# Minibinder design against a Chloroflexota copper chaperone

Target, a copper chaperone from Chloroflexota (possibly one domain of it): MSEKRYMVPNISCGHCVATIEREVGAVAGVERVTADAESRWVTVACENESCFAEVERVLREIGYPPES

Starting binder: SRRRAELERRRRAVLARFASYADRAMQALRRGERDLAREYMRQAIDVVAGAAGDPQLMRILLRHLAILGEDFRDDGEIQEAIREVLAEAYLHNQ

A model of the two together, with the target as the first chain:
Amino acid sequence: MSEKRYMVPNISCGHCVATIEREVGAVAGVERVTADAESRWVTVACENESCFAEVERVLREIGYPPES
Amino acid sequence: SRRRAELERRRRAVLARFASYADRAMQALRRGERDLAREYMRQAIDVVAGAAGDPQLMRILLRHLAILGEDFRDDGEIQEAIREVLAEAYLHNQ
Repeated sequence: MSEKRYMVPNISCGHCVATIEREVGAVAGVERVTADAESRWVTVACENESCFAEVERVLREIGYPPES
Repeated sequence: SRRRAELERRRRAVLARFASYADRAMQALRRGERDLAREYMRQAIDVVAGAAGDPQLMRILLRHLAILGEDFRDDGEIQEAIREVLAEAYLHNQ
């Protein structure tokens, strides 16, 4: 299991968190996703490293691009 | 560039405004306050309608609206309002 944390400046409230957790959680290989509106961190746990490219793509597609 | 940075700030603000109305709509719905939930949902839909001139922003907002609309699937007036916004979006993105 691999874990990565993303700073996502666009998170502002509960709807943002719910959308991120739903959409990122649906990516194949994602075992856990936690988004926090106060810190604006998104933590993603995957089976292995192969999921993170798709996670990052999904975050951009839903309007929550991670900082590089 | 200053124009690109300004556009990104505007998009971020619009998405945040939509998300605020969506969150309030869901909170009202969970409390059984259906009339209030409908009013906030109407405001969220209006934010999406106002983004018609920005295809990238509209695409993002329509995805969010689809997710939010699932919780209002039994509300015919809200579903009709969503369909109207979708129709307008197709006209602008052709």

All structures and binding effects described here were computed, not measured.

## 1. R12D + A22E

In the binder's first helix, R12 rested against target N10 and A22 against target H15. When both became acidic, predicted binding was greatly weakened. No reliable bound arrangement emerged. Glutamate may have been too large for the space beside H15, though either change could have been responsible.

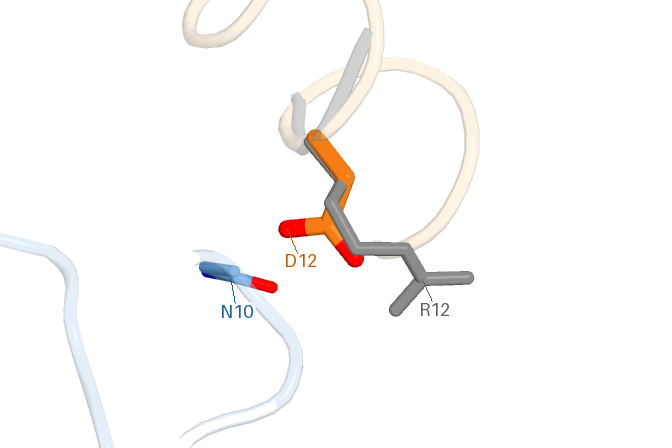
R12D laid onto the earlier design's pose near target N10, with the old side chain gray, the new one orange and target residues blue. Dashes in these pictures mark polar contacts in a single prediction; a bond that most other predictions lack is treated as absent in the text.

## 2. R12E

This variant replaced only binder R12, the neighbor of target N10, with glutamate. It left the binder's predicted hold about as it was in the baseline, and was not kept. E12 still lay against N10, suggesting that this contact with a neutral amide did not need a positive charge.

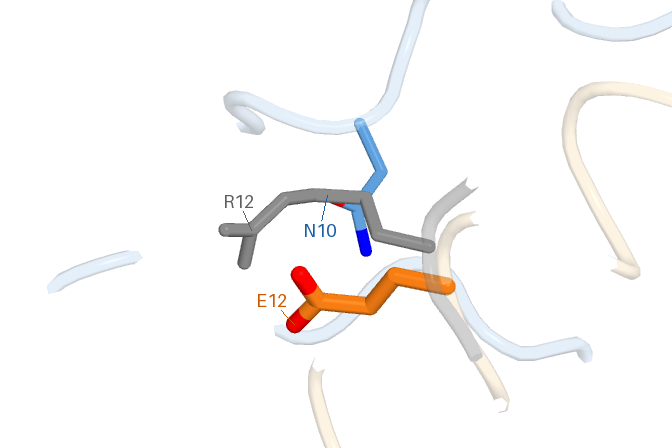
R12E beside target N10.

## 3. I67V + L91R

Binder I67, in the third helix, packed against target R22 and E23, while L91 in the fourth had no lasting target contact. Predicted affinity stayed near the baseline's, and neither change was retained. V67 touched target T19 and R22, R91 remained unengaged, and binder M26 picked up target H15. The smaller branched side chain apparently traded one contact for another.

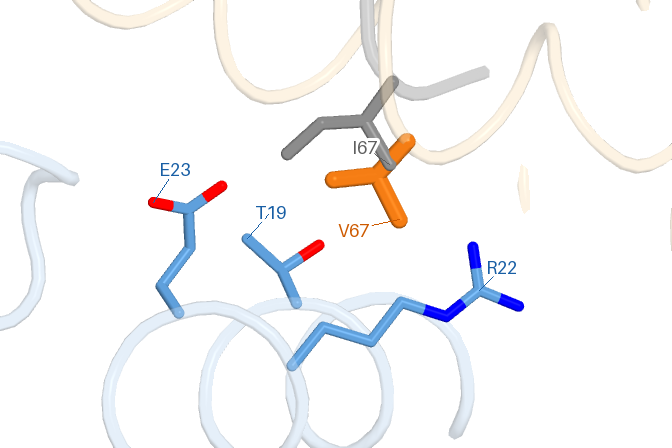
I67V with target T19, R22 and E23.

## 4. I60K

Binder I60, in the third helix, lay against G63 in a target loop. With lysine there, the modelled complex was far less stable, and the binder's placement became uncertain. Glycine leaves its backbone open to close packing, which probably suited a compact hydrophobic group better than a flexible chain whose charge prefers water.

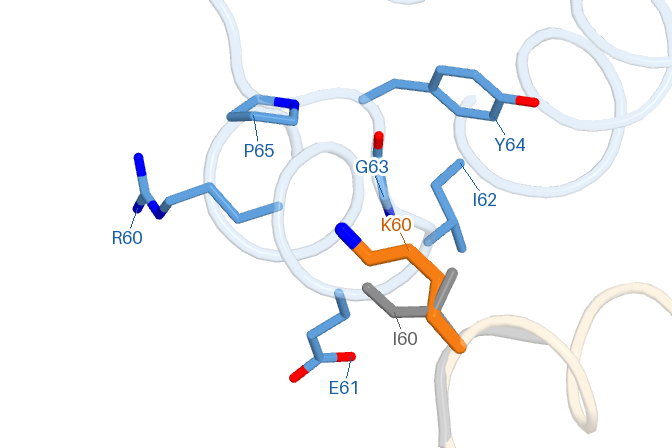
I60K laid onto the earlier design's pose, near target residues R60 through P65.

## 5. L15P + A22S

Binder L15 covered target G63 and Y64, and binder A22 touched target H15. Introducing proline and serine sharply weakened predicted binding. The variant had no dependable docked position. Proline lacks a backbone amide hydrogen and could have distorted the first helix while removing leucine's packing, but serine's share was not separated out.

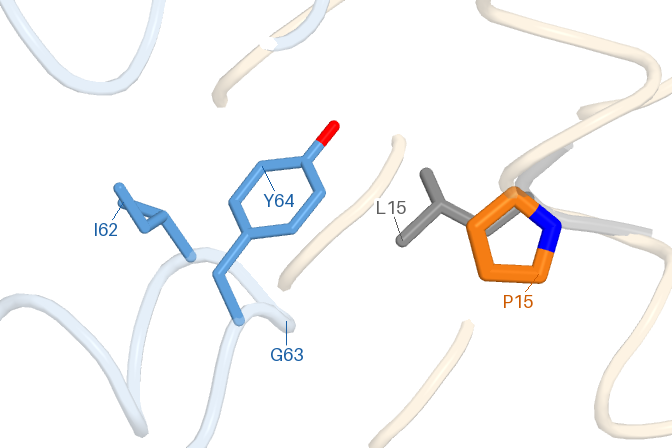
L15P laid onto the earlier design's pose, with target I62, G63 and Y64.

## 6. A16L

Binder A16, in the first helix, only grazed target S12. Leucine left the predicted hold looser than the baseline's, with no well-defined binding geometry. The slight original contact need not have meant spare room: a larger, hydrophobic side chain may have crowded this polar stretch of the target.

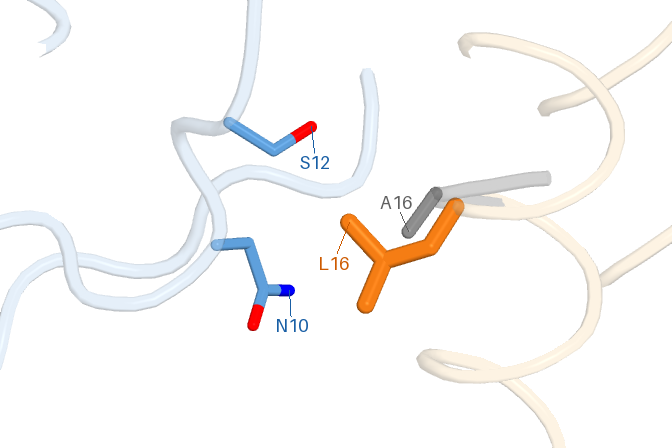
A16L near target N10 and S12.

## 7. A19R

The methyl group of binder A19, in the first helix, sat against target H15. With arginine in its place, predicted affinity fell far below the baseline. The two proteins could not be positioned together with confidence. A close approach to the histidine probably left too little space for so long a side chain.

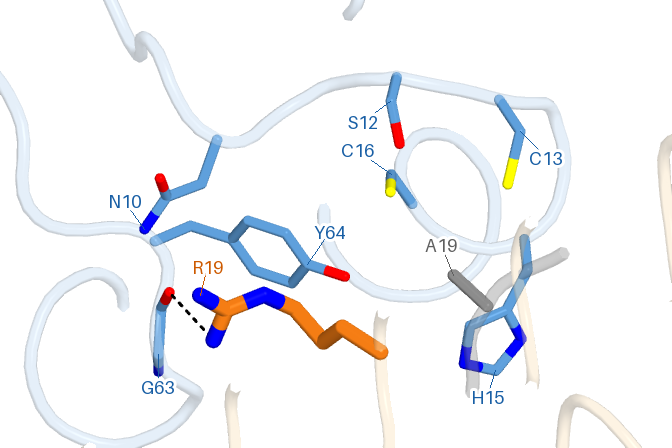
A19R among target N10, S12, C13, H15, C16, G63 and Y64.

## 8. A19L

Binder A19, next to target H15, was this time changed to leucine. The complex was predicted to be less stable, though the drop was smaller than with arginine. Again the bound geometry was unresolved. Since a charged and a hydrophobic replacement both lost ground, size was the likeliest shared problem.

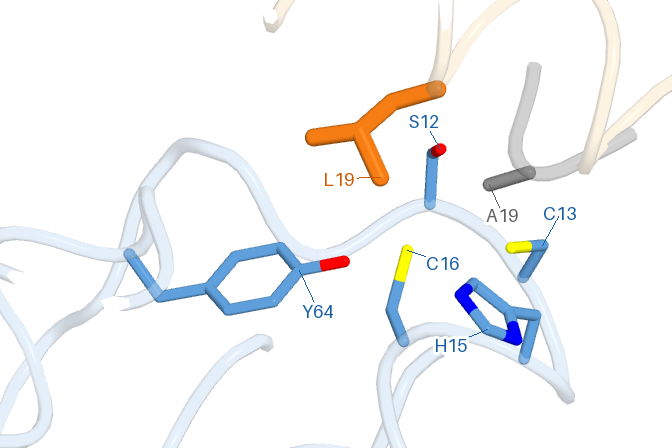
A19L among target S12, C13, H15, C16 and Y64.

## 9. L15F + I67K

Binder L15 packed against target G63 and Y64, and binder I67 against target R22 and E23. When phenylalanine and lysine were introduced, predicted binding was much weaker, and no convincing complex formed in the model. The ring may not have fitted leucine's space, or the lysine may have been repelled by R22; the pairing left this open.

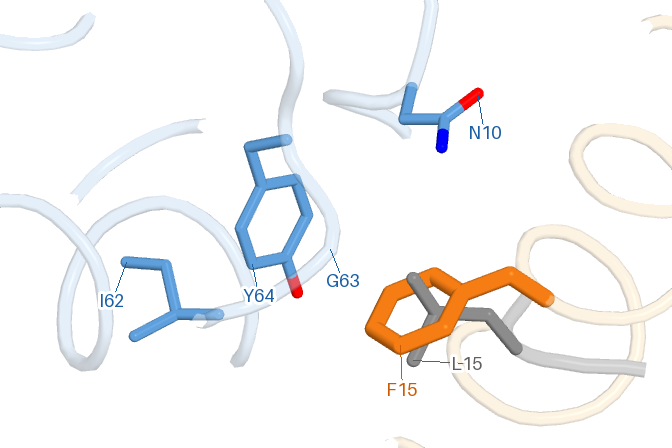
L15F with target N10, I62, G63 and Y64.

## 10. H64R

Binder H64, in the third helix, hydrogen-bonded to target H15 and the backbone of target I62, and packed against target T19 and Y64. Arginine left the modelled hold far looser, without a trustworthy pose. Its longer reach probably could not reproduce these closely spaced hydrogen bonds.

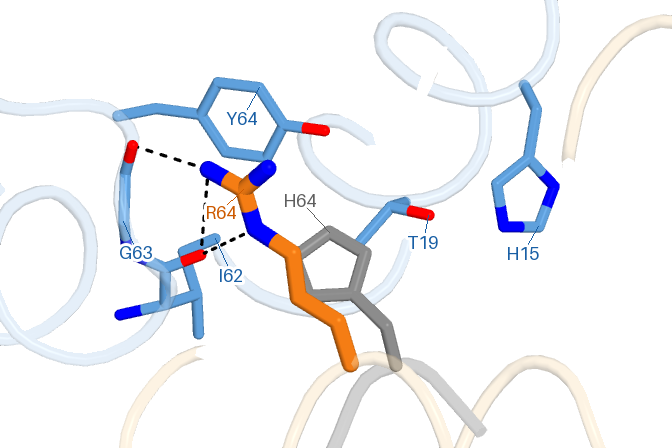
H64R with target H15, T19, I62, G63 and Y64.

## 11. L68P

Binder L68, in the third helix, made no persistent contact with the target. With proline there, predicted affinity improved, and this variant became the baseline. P68 packed against target H15, while binder I67 gained target A18 and T19 and lost E23. Proline usually disrupts helices, but here its compact ring, perhaps with a local backbone adjustment, seemed to seat the helix better.

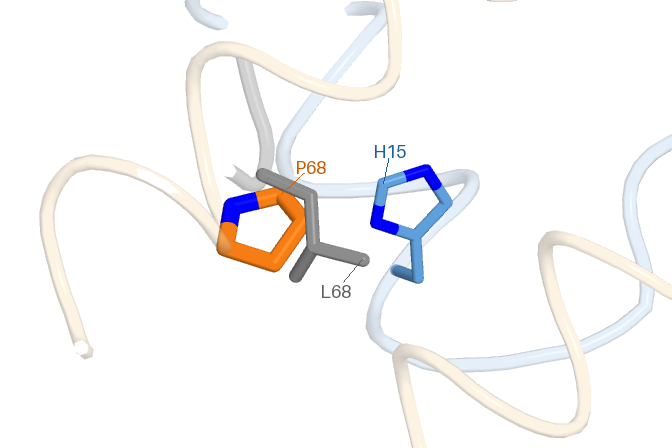
L68P beside target H15.

## 12. R12E + R24Q

In the first helix, binder R12 touched target N10, and R24 had no regular partner on the target. With glutamate and glutamine, the complex was predicted to be more stable, so both changes entered the baseline. E12 added a hydrogen bond to N10 alongside its packing, Q24 remained unengaged, and binder I67 lost target T19.

A carboxylate is a good acceptor for asparagine's amide, which may have helped. However, R12E alone had been neutral on the earlier baseline, so the gain could have depended on R24Q or on the presence of P68.

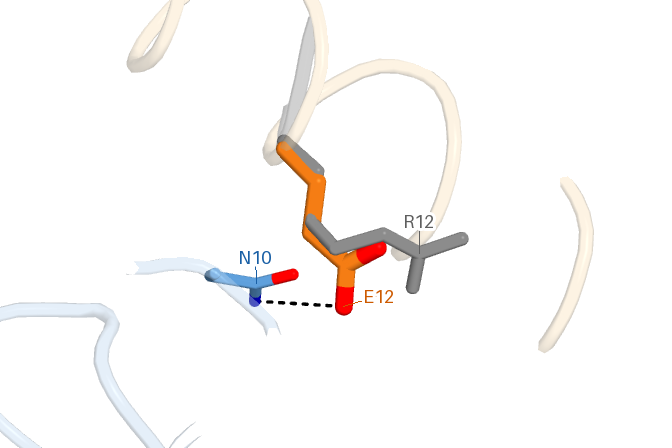
R12E next to target N10.

## 13. L15I + D23E

Binder L15 lay against target G63 and Y64. In the current baseline, binder D23, also in the first helix, touched target C13 and hydrogen-bonded to the backbone of target G14 and H15. These two conservative changes greatly weakened predicted binding.

I15 only brushed its two partners. Binder E23 packed against target C13 and G14 but kept only the H15 hydrogen bond. Binder I60 also lost target G63, and binder P68 lost target H15. Altered branching or extra length, or both, apparently unsettled the fit across two helices.

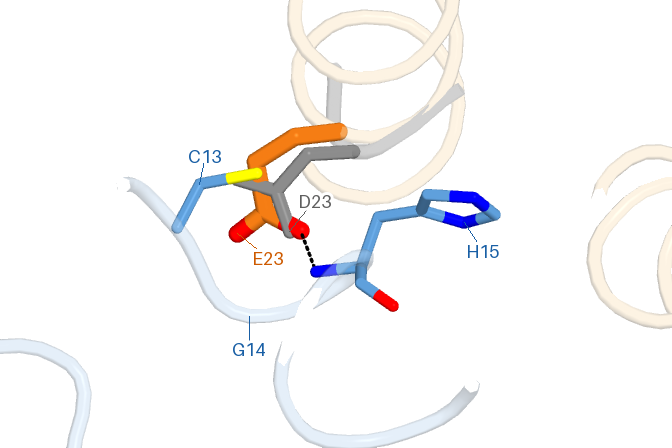
D23E with target C13, G14 and H15.

## 14. H64N + A87I

Binder H64 hydrogen-bonded to target H15 and the I62 backbone and touched target T19 and Y64; binder A87, in the fourth helix, had no steady target contact. The pair of changes tightened the predicted hold and was carried into the baseline.

N64 kept both hydrogen bonds and the Y64 packing, added a hydrogen bond to target Y64, and made another to H15 through its own backbone. Its T19 contact disappeared, as did one between binder I60 and target I62. A short amide that can both donate and accept plausibly suited this polar site. I87 stayed off the target, though an effect on the binder's fold could not be excluded.

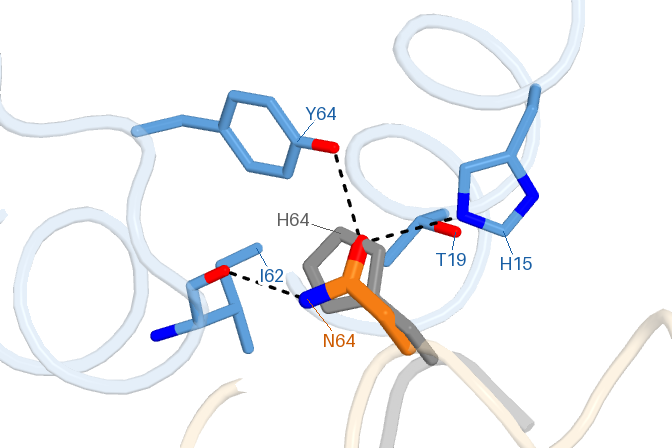
H64N with target H15, T19, I62 and Y64.

## 15. D35E + E84R

Neither binder D35, in the second helix, nor E84, in the fourth, had a sustained target contact. Predicted affinity was essentially unchanged, and the baseline stood. Both new residues also stayed clear of the target, which probably explained why even a charge reversal mattered so little.

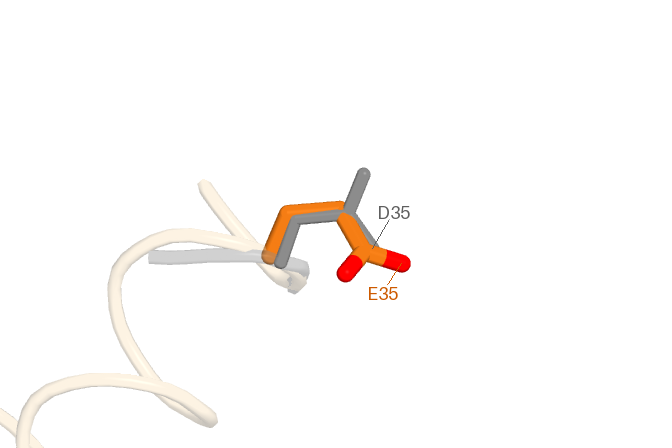
D35E, with no target residue close enough to be drawn.

## 16. I60F + R63Q

Binder I60 packed against target G63. One helical turn away, binder R63 formed salt bridges with target E23 and E61 and touched target I62. With both changes, the modelled complex was much less stable, and its arrangement could not be pinned down. Neutral glutamine could not maintain the salt bridges, and phenylalanine may have crowded the glycine; either could have caused the loss.

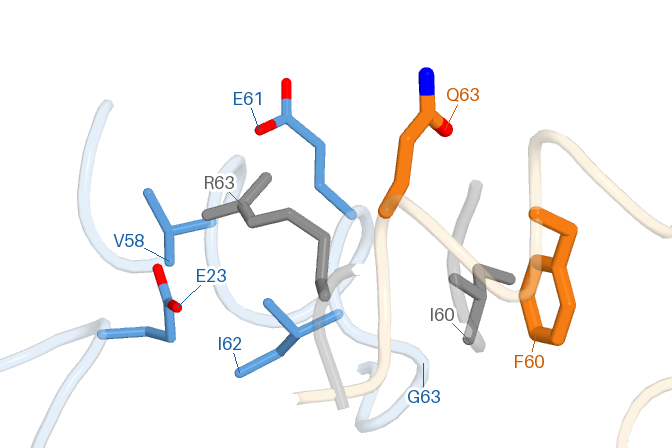
I60F + R63Q laid onto the earlier design's pose, with target E23, V58, E61, I62 and G63.

## 17. R73E

Binder R73 lay in a loop with no consistent target contact. When its charge was reversed, predicted binding remained about the same, and the change was not adopted. E73 found no partner either, suggesting that the target was largely indifferent to charge there.

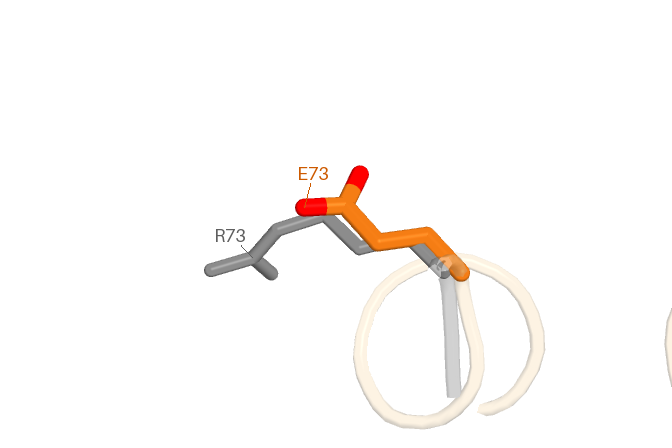
R73E, with no target residue within drawing range.

## 18. R63Y + N64Q

Binder R63 bridged target E23 and E61, while binder N64 hydrogen-bonded to target H15, Y64 and the I62 backbone. Tyrosine and glutamine left the predicted hold far looser than the baseline's, with no credible binding mode. Tyrosine removed the charge pairing, and glutamine's extra methylene may have displaced the amide from its partners. Their separate effects were unknown.

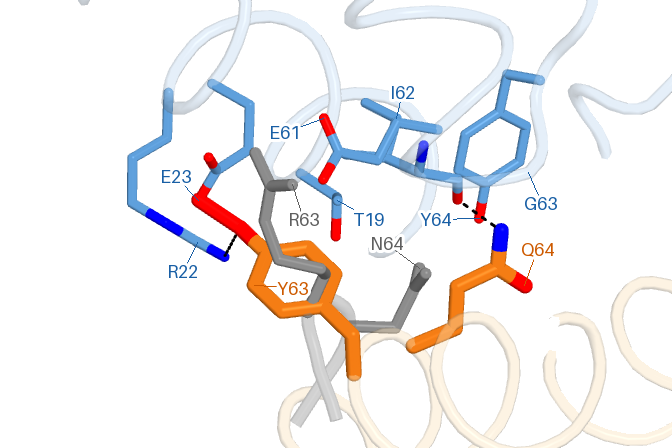
R63Y + N64Q with target T19, R22, E23, E61, I62, G63 and Y64.

## The resulting design

The best design was variant 14, carrying R12E + R24Q + H64N + L68P + A87I. Its predicted binding was far better than the starting binder's, and its interface was modelled with confidence.

Final binder: SRRRAELERRREAVLARFASYADQAMQALRRGERDLAREYMRQAIDVVAGAAGDPQLMRILLRNLAIPGEDFRDDGEIQEAIREVLIEAYLHNQ

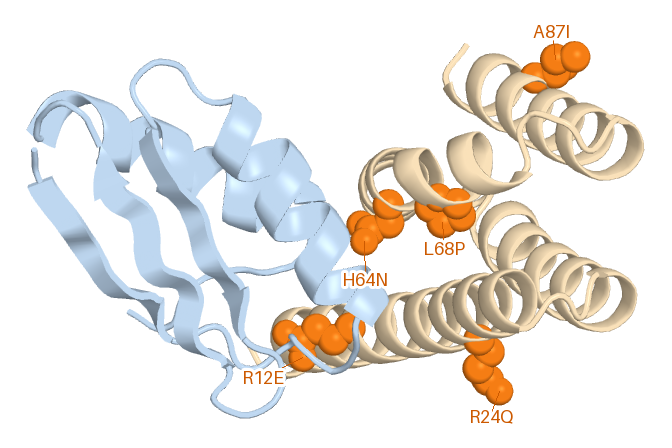
The whole final complex, with the target pale blue, the binder pale orange and side chains that differ from the start as orange spheres.

## What the target wants

The predictions favored a close fit of the binder's first and third helices around target H15. Binder F18, A19, A22 and P68 all packed against that histidine. Alanine was preferred at binder positions 16 and 19, and proline over leucine at 68. Alanine also remained at 22, although its replacements were tested only in pairs.

Against target G63 and Y64, the favored binder residues were the aliphatic L15 and I60. Binder I67 covered target A18 and R22, and valine appeared tolerable there on the starting design.

The preferred polar contacts came from a short amide at binder 64 for target H15, I62 and Y64, aspartate at binder 23 for the target G14 and H15 backbone, and glutamate at binder 12 beside target N10. Complementary charges completed the interface, with binder R63 facing target E23 and E61 and binder E70 facing target R22. Support for these choices came largely from paired changes and modelled contacts, and E70 was never varied.

The predictions argued against bulk at binder 16 and 19, lysine at 60 and arginine at 64. More tentatively, they disfavored reshaping L15, lengthening D23 or N64, and removing the charge of R63. Changes at binder 35, 73, 84 and 91, away from the target, offered no evident gain.